Engineer: The target is protoporphyrinogen oxidase from Amycolatopsis, possibly just one domain of it: MKVLVAVASRHGATQEIAEEIGRELRSVLGEHTDVAVHPVTEVGGVSGYDAVVLGSAVYMGHWLTAATDFVHHNREELTMVPVWLFSSGPVGSPPRPEQDPLELGALRRLIRAREHRLFAGRVDRHRLGLAERALLVALHVADGDYRDWQDIRSWARRIAAMLPAGAAYSERVGDPS

The starting design is a minibinder: PGPQEEFEMILALFDPDELAEALRLADKARAAYHEGGSILDIIEAHEYLDVMITEKLAERARQ

Predicted complex (target, then binder):
């Protein structure tokens, strides 16, 4: 079984979420499942994978262009496997905004994705342009890491439980009832 | 520098009329952000600021 975790990230925060999802999937699914974590720009195609997890940073309400291009380029193959989507964008305490990326409805319909999760991100204003920094100051958003790693890992474990190798692993590890 | 000092440095790029419009959009975005309003107001503020800052920097580079 081969699982792809594909990600578009501008400043590394979403890449780190993808890497954590990949680590959690490997831990649950075991050695007979190959989990590859790649930036979307390094993925030549998806026809060799049995499942796909695809994520993007959200920048001003939008997925990164590299991620939307990846969906459109691979749309036929993505409809043939289970796909889970995630985004990283909300910041602050509590993380805001809570709205999904503007493209999400269309993207989910195009590839029949099973689920989308919106995760909080990280603010490092030294990596931002002047307009972004001005807006963050106006919004009173402090630098910081707003990510909830337990939530991210729990989502990855749910994905694993929905895959054939995950179901077999769950039975071997223990009987919840 | 602190968040307020950084904001003041950015504001110094603008003429008074530019500053008034930038502050109006920033206030609208802040209300949308904190009160759960439209993400489109946040996007509008960002796009406006990006254009203004880009044009201001281009003007200064030509001088």
């Amino acid at each position: 079984m081969k699982v792809l975790v594909a990600v578009a990230s501008r400043h590394g925060a979403t890449q780190e979420i993808a890497e954590e999802i990949g680590r959690e999937l490997r831990s649950v699914l075991g050695e007979h499942t190959d989990v590859a974590v790649h930036p979307v720009t390094e993925v030549g195609g998806v026809s060799g994978y049995d499942a796909v997890v695809l994520g993007s940073a959200v920048y001003m309400g939008h997925w990164l262009t590299a991620a939307t291009d990846f969906v459109h380029h691979n749309r036929e193959e993505l409809t043939m496997v289970p796909v889970w989507l995630f985004s990283s964008g909300p910041v602050g305490s509590p993380p805001r905004p809570e709205q999904d990326p503007l493209e999400l409805g269309a993207l989910r319909r195009l590839i029949r994705a099973r689920e989308h999760r919106l995760f909080a991100g990280r603010v490092d204003r030294h990596r931002l342009g002047l307009a972004e920094r001005a807006l963050l100051v106006a919004l009173h958003v402090a630098d910081g890491d707003y990510r909830d790693w337990q939530d991210i890992r729990s989502w990855a474990r749910r994905i694993a439980a929905m895959l054939p190798a995950g179901a077999a692993y769950s039975e071997r590890v223990g009987d919840p009832s | 520098p602190g968040p307020q000092e950084e904001f003041e440095m950015i504001l110094a790029l603008f003429d008074p009329d530019e500053l008034a419009e930038a502050l109006r959009l920033a206030d609208k975005a802040r209300a949308a952000y904190h009160e759960g309003g439209s993400i489109l107001d946040i996007i509008e503020a960002h796009e406006y600021l990006d254009v203004m800052i880009t044009e201001k920097l281009a003007e200064r580079a030509r001088q």

Analyst: All the structures and binding effects here are computed predictions, not measurements.

Engineer: Binder Y33, in helix 2, hydrogen-bonds to the backbone of target V91 and rests against R96, P97, L139 and V141. How does Y33Q change affinity?

Analyst: It probably lowers it sharply, and no reliable bound arrangement emerges. Glutamine can form hydrogen bonds, but likely lacks the reach and broad ring needed here.

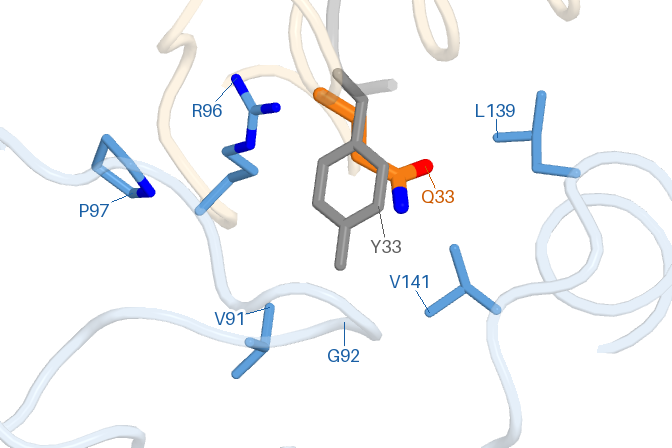
Y33Q beside target V91, R96, P97, L139 and V141, with the old side chain gray, the new one orange and target residues blue. Only one of the repeated predictions is pictured each time, with dashes for its possible hydrogen bonds; a bond that most other predictions lack is treated as absent in the text.

Engineer: Binder A29 only grazes target L135 and L139. Does A29L weaken the hold?

Analyst: Yes, the predicted hold is far weaker, with no dependable placement on the target. There may be too little room for leucine, even among these hydrophobic neighbors.

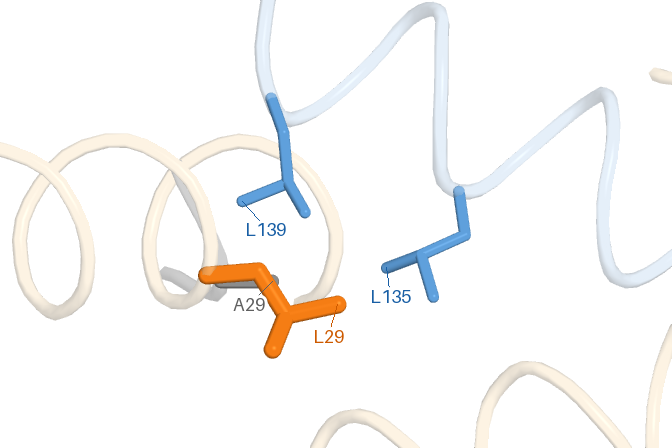
A29L beside target L135 and L139.

Engineer: Binder P3 brushes target R125 and V137, while binder R30 hydrogen-bonds to the backbone of A138 and lies against L139 and H140. True or false: P3K+R30F binds less well than the working design.

Analyst: True, much less well in the prediction, and its position is uncertain. Phenylalanine cannot supply that hydrogen bond, and lysine brings positive charge near target R125. Either could be responsible.

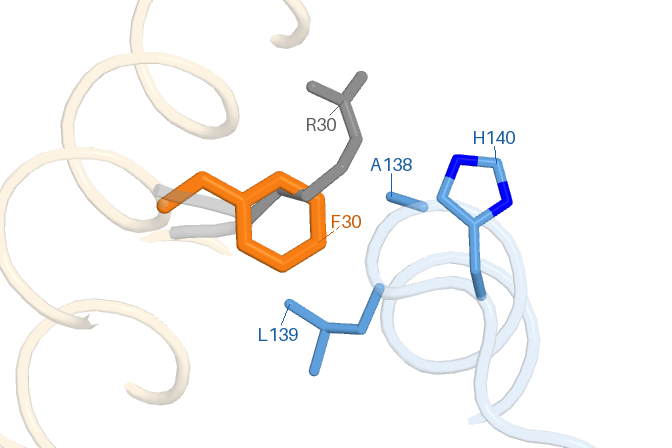
R30F, overlaid on the earlier design's pose, beside target A138, L139 and H140.

Engineer: Binder E6, in helix 1, forms salt bridges with target R125 and R133. What does E6K do to affinity?

Analyst: It probably lowers it greatly, leaving no convincing complex. Reversing the charge presumably turns attraction to those arginines into repulsion.

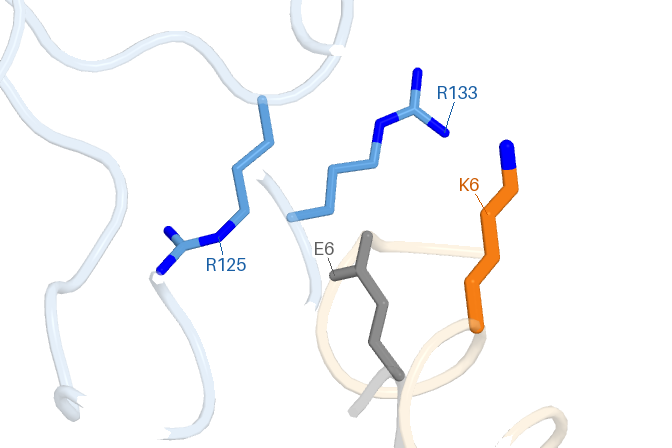
E6K beside target R125 and R133.

Engineer: Binder F7 sits against target A134, V137 and A138, and binder I43 against target M60. Does F7R+I43F loosen the grip?

Analyst: Yes, the expected grip is far looser, and no binding mode is credible. Arginine puts charge on a nonpolar patch, and phenylalanine may crowd M60, but their effects cannot be separated.

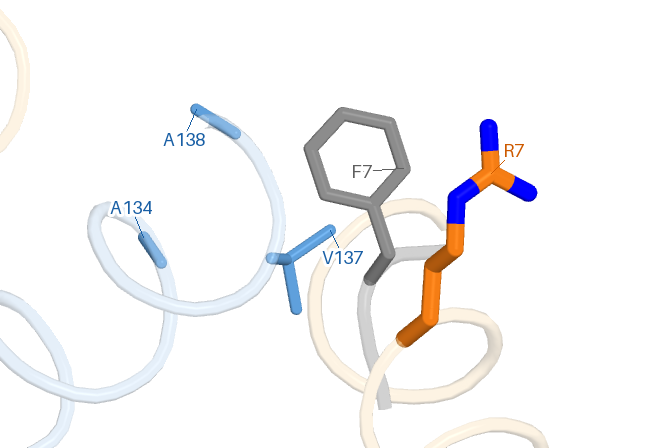
F7R beside target A134, V137 and A138.

Engineer: In helix 3, binder I39 touches target P97, and binder I42 skims target L135. True or false: I39L+I42Y binds less well.

Analyst: True, predicted binding drops steeply, without a trustworthy pose. Tyrosine's bulk or leucine's different branching might spoil the fit.

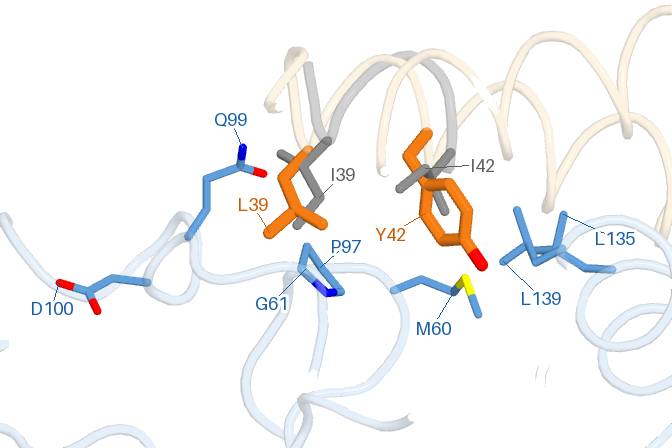
I39L+I42Y, overlaid on the earlier design's pose, near target M60, P97, Q99, D100 and L135.

Engineer: Back to binder R30, which meets target A138, L139 and H140. How does R30Y alone affect affinity?

Analyst: It probably lowers it a great deal, with no clear docking position. Both mutants with a ring here fare badly, suggesting that arginine's flexible reach to the A138 backbone matters. P3K's share in the earlier loss remains unknown.

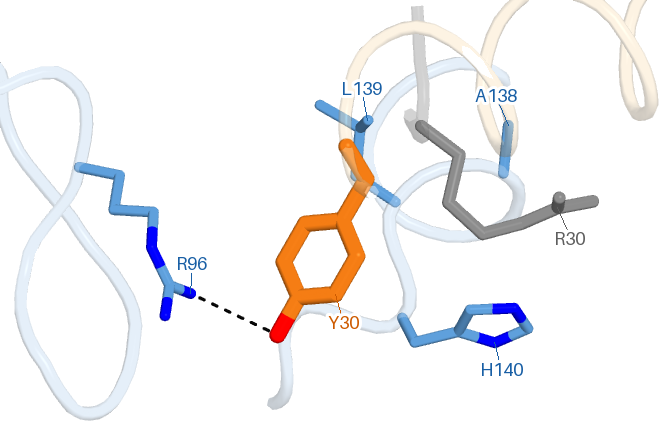
R30Y beside target R96, A138, L139 and H140.

Engineer: Does I39Q, replacing the binder isoleucine that touches target P97, reduce the hold?

Analyst: No, the predicted hold becomes much firmer, and this mutant becomes the working design. Q39 keeps the P97 contact, adds target Q99 and hydrogen-bonds to the backbone of D100. Its amide likely satisfies a polar group on this loop, which neither isoleucine nor leucine can do. Elsewhere, binder P3 settles against target R125, binder I10 meets target L130, and binder H46 gains a hydrogen bond to target E132.

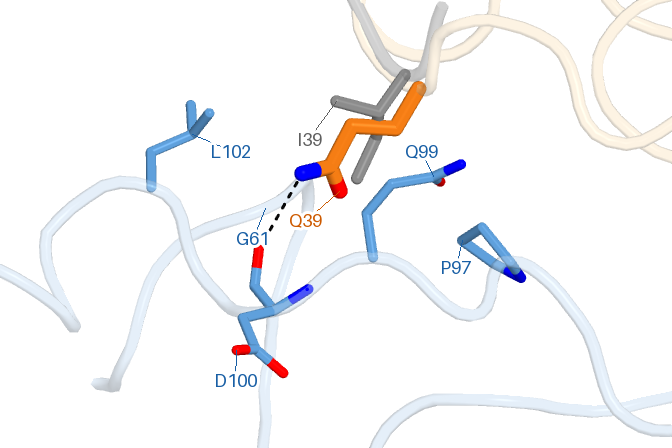
I39Q beside target G61, P97, Q99, D100 and L102.

Engineer: Binder V51, in helix 3, has no lasting contact with the target. True or false: adding V51K makes the working design bind less well.

Analyst: True, it is predicted to bind less well. K51 also stays clear of the target, yet the hydrogen bond from the binder's H34 backbone to target R96 disappears. The effect may be indirect, through a shift in the binder's helices.

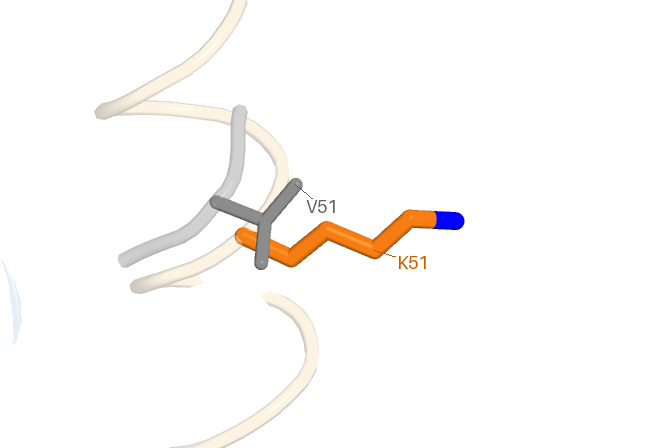
V51K, with no target residue close enough to be drawn.

Engineer: Binder G2, in the loop before helix 1, makes no steady target contact either. How does G2Y change affinity?

Analyst: It probably lowers it sharply, and the binder cannot be placed reliably. The contacts don't explain this, though glycine's small size or flexibility may matter.

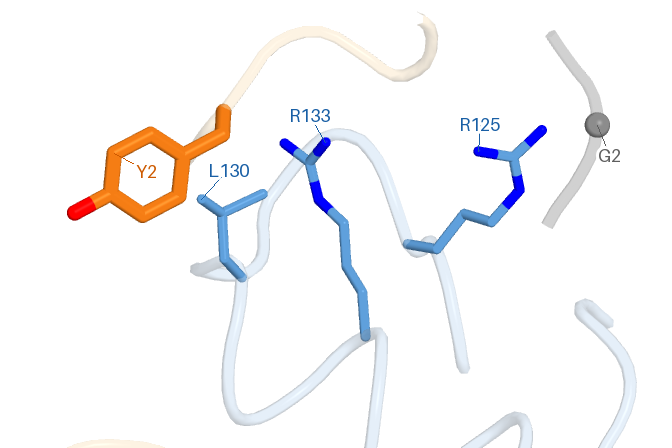
G2Y, overlaid on the earlier design's pose, near target R125, L130 and R133.

Engineer: Take binder F7, on target A134, V137 and A138, and binder I43, on target M60, again. Does F7L+I43M weaken the hold?

Analyst: Yes, the computed hold is far weaker, with no convincing bound structure. Both replacements are hydrophobic, so shape seems to matter too. Neither position has changed alone, so neither can take the blame.

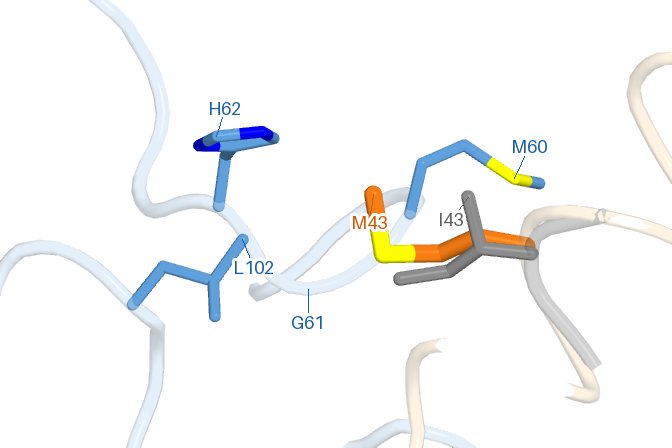
I43M beside target M60, G61, H62 and L102.

Engineer: Both E21 and H34 lie in the binder's helix 2. E21 has no steady target contact; H34 hydrogen-bonds to the backbone of target L139 and, through its own backbone, to R96. True or false: E21K+H34M binds less well.

Analyst: False; it is predicted to bind better, and becomes the working design. M34 keeps the backbone bond to R96 but loses the bond to L139, while K21 stays off the target. Binder Y33 also loses touch with target P97, and binder L49 with target A134. These contacts don't explain the gain, and neither replacement can be credited alone.

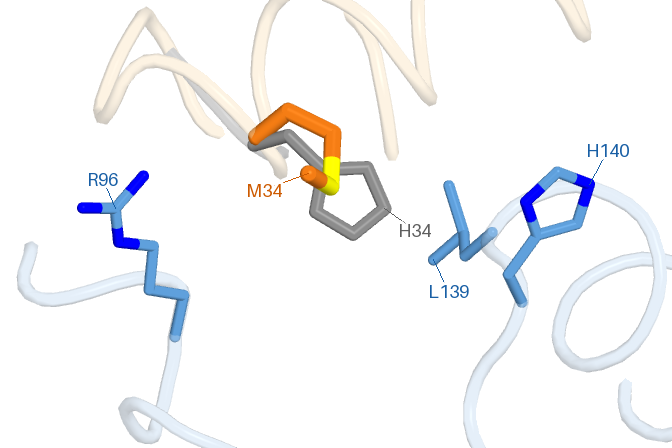
H34M beside target R96, L139 and H140.

Engineer: Binder L19 has no lasting target contact. Binder H46 nestles among target M60, A131, E132 and L135, hydrogen-bonding to E132. How does L19K+H46F change affinity?

Analyst: It probably leaves it about unchanged, so the working design stays. K19 remains off the target. F46 keeps the same neighbors without the hydrogen bond, and binder L49 regains target A134. Filling this space with a ring may matter more than the bond, although L19K could mask an effect.

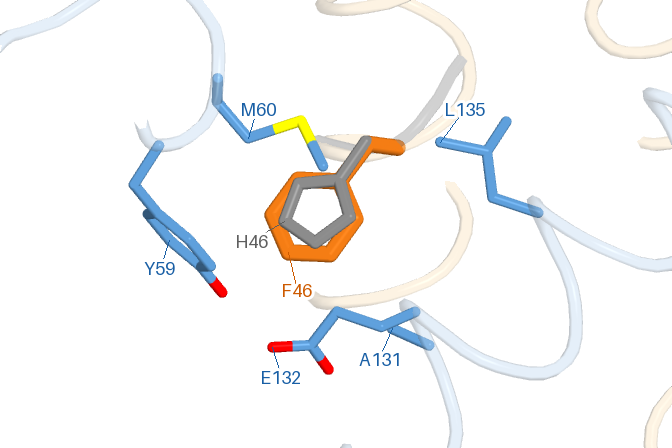
H46F beside target Y59, M60, A131, E132 and L135.

Engineer: Binder D50, in helix 3, lies against target A131. Does D50N reduce the hold?

Analyst: Yes, the predicted hold is greatly reduced. N50 still touches A131, so the contacts offer no explanation. The side chains are similar in size, which suggests the negative charge matters, perhaps at the start of the target's helix.

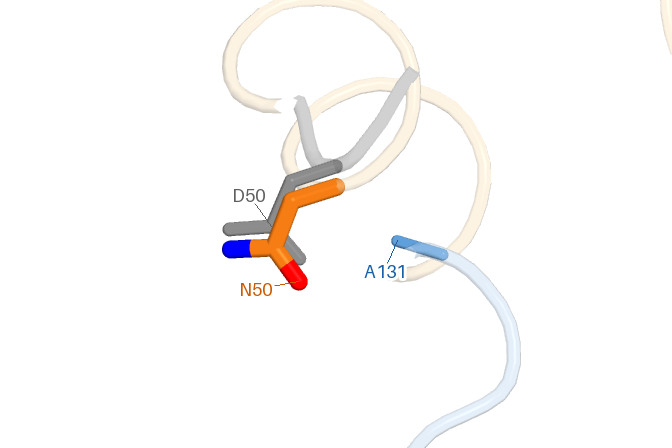
D50N beside target A131.

Engineer: Return to binder A29, lightly touching target L135 and L139. True or false: A29G binds less well than the working design.

Analyst: True, far less well by prediction, with no dependable pose. Glycine removes the methyl group and may destabilize helix 2. Since leucine also fares badly, alanine seems to be the size that fits.

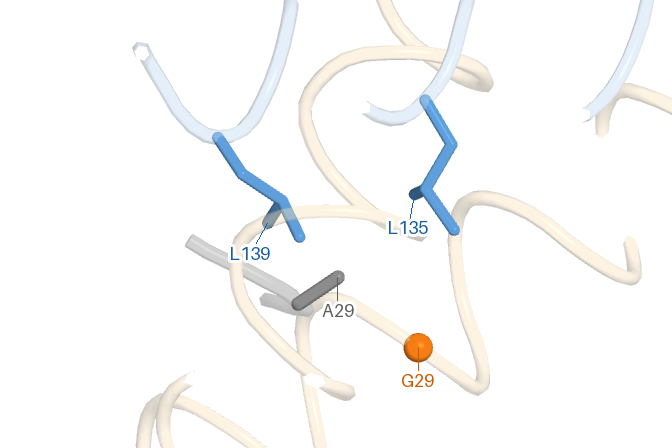
A29G, overlaid on the earlier design's pose, beside target L135 and L139.

Engineer: Binder I53, in helix 3, contacts target L130 and A131. What does I53V do to affinity?

Analyst: It probably lowers it substantially. V53 still reaches L130 but no longer A131. Losing a single carbon apparently leaves this nonpolar surface poorly covered.

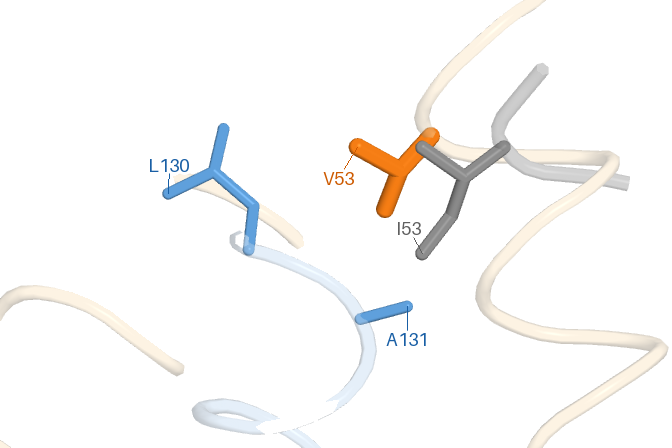
I53V beside target L130 and A131.

Engineer: Binder H46 meets target M60, A131, E132 and L135, and binder I53 meets L130 and A131. Does H46F+I53V weaken the working design's hold?

Analyst: Yes, the expected hold is much weaker. F46 keeps its neighbors but gives up the E132 hydrogen bond, and V53 again loses A131. I53V is the likelier cause, since it is very costly alone, whereas the other mutant carrying H46F is about neutral.

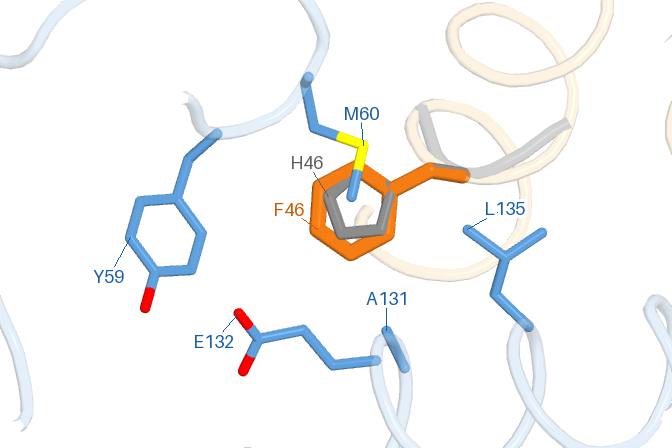
H46F beside target Y59, M60, A131, E132 and L135.

Engineer: Which design comes out best overall?

Analyst: The one carrying E21K+H34M+I39Q. It is predicted to bind far better than the start, with a confidently modelled interface. Its sequence is: PGPQEEFEMILALFDPDELAKALRLADKARAAYMEGGSQLDIIEAHEYLDVMITEKLAERARQ

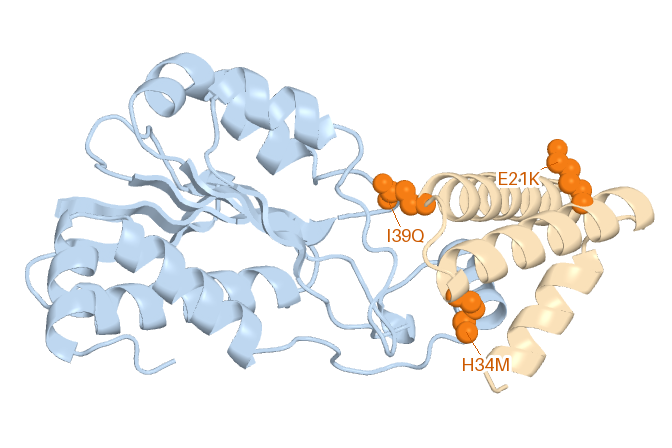
The whole final complex, with the target pale blue, the binder pale orange and side chains that differ from the start as orange spheres.

Engineer: What does this target want from a binder?

Analyst: The predictions favor close nonpolar contact along the target's L130 to L139 helix, with polar anchors around it. On the binder, that means full-length isoleucine at 53, small alanine at 29 and a ring at 46, where histidine and probably phenylalanine both serve. F7 and I43 are best kept, although the evidence covers them only as a pair.

The favored anchors are binder E6 facing target R133, R30 reaching the backbone of target A138, and Y33 bonding to the backbone of target V91. Glutamine at binder position 39, which reaches the backbone of target D100, gives the largest predicted gain. K21 and M34 are favored together, and D50 appears to need its charge.

The predictions argue against positive charge at binder position 6, aromatic rings at 30, trading Y33 for glutamine, and resizing A29 or shortening I53. Even positions away from the contacts need care, as G2Y and V51K both lower predicted binding.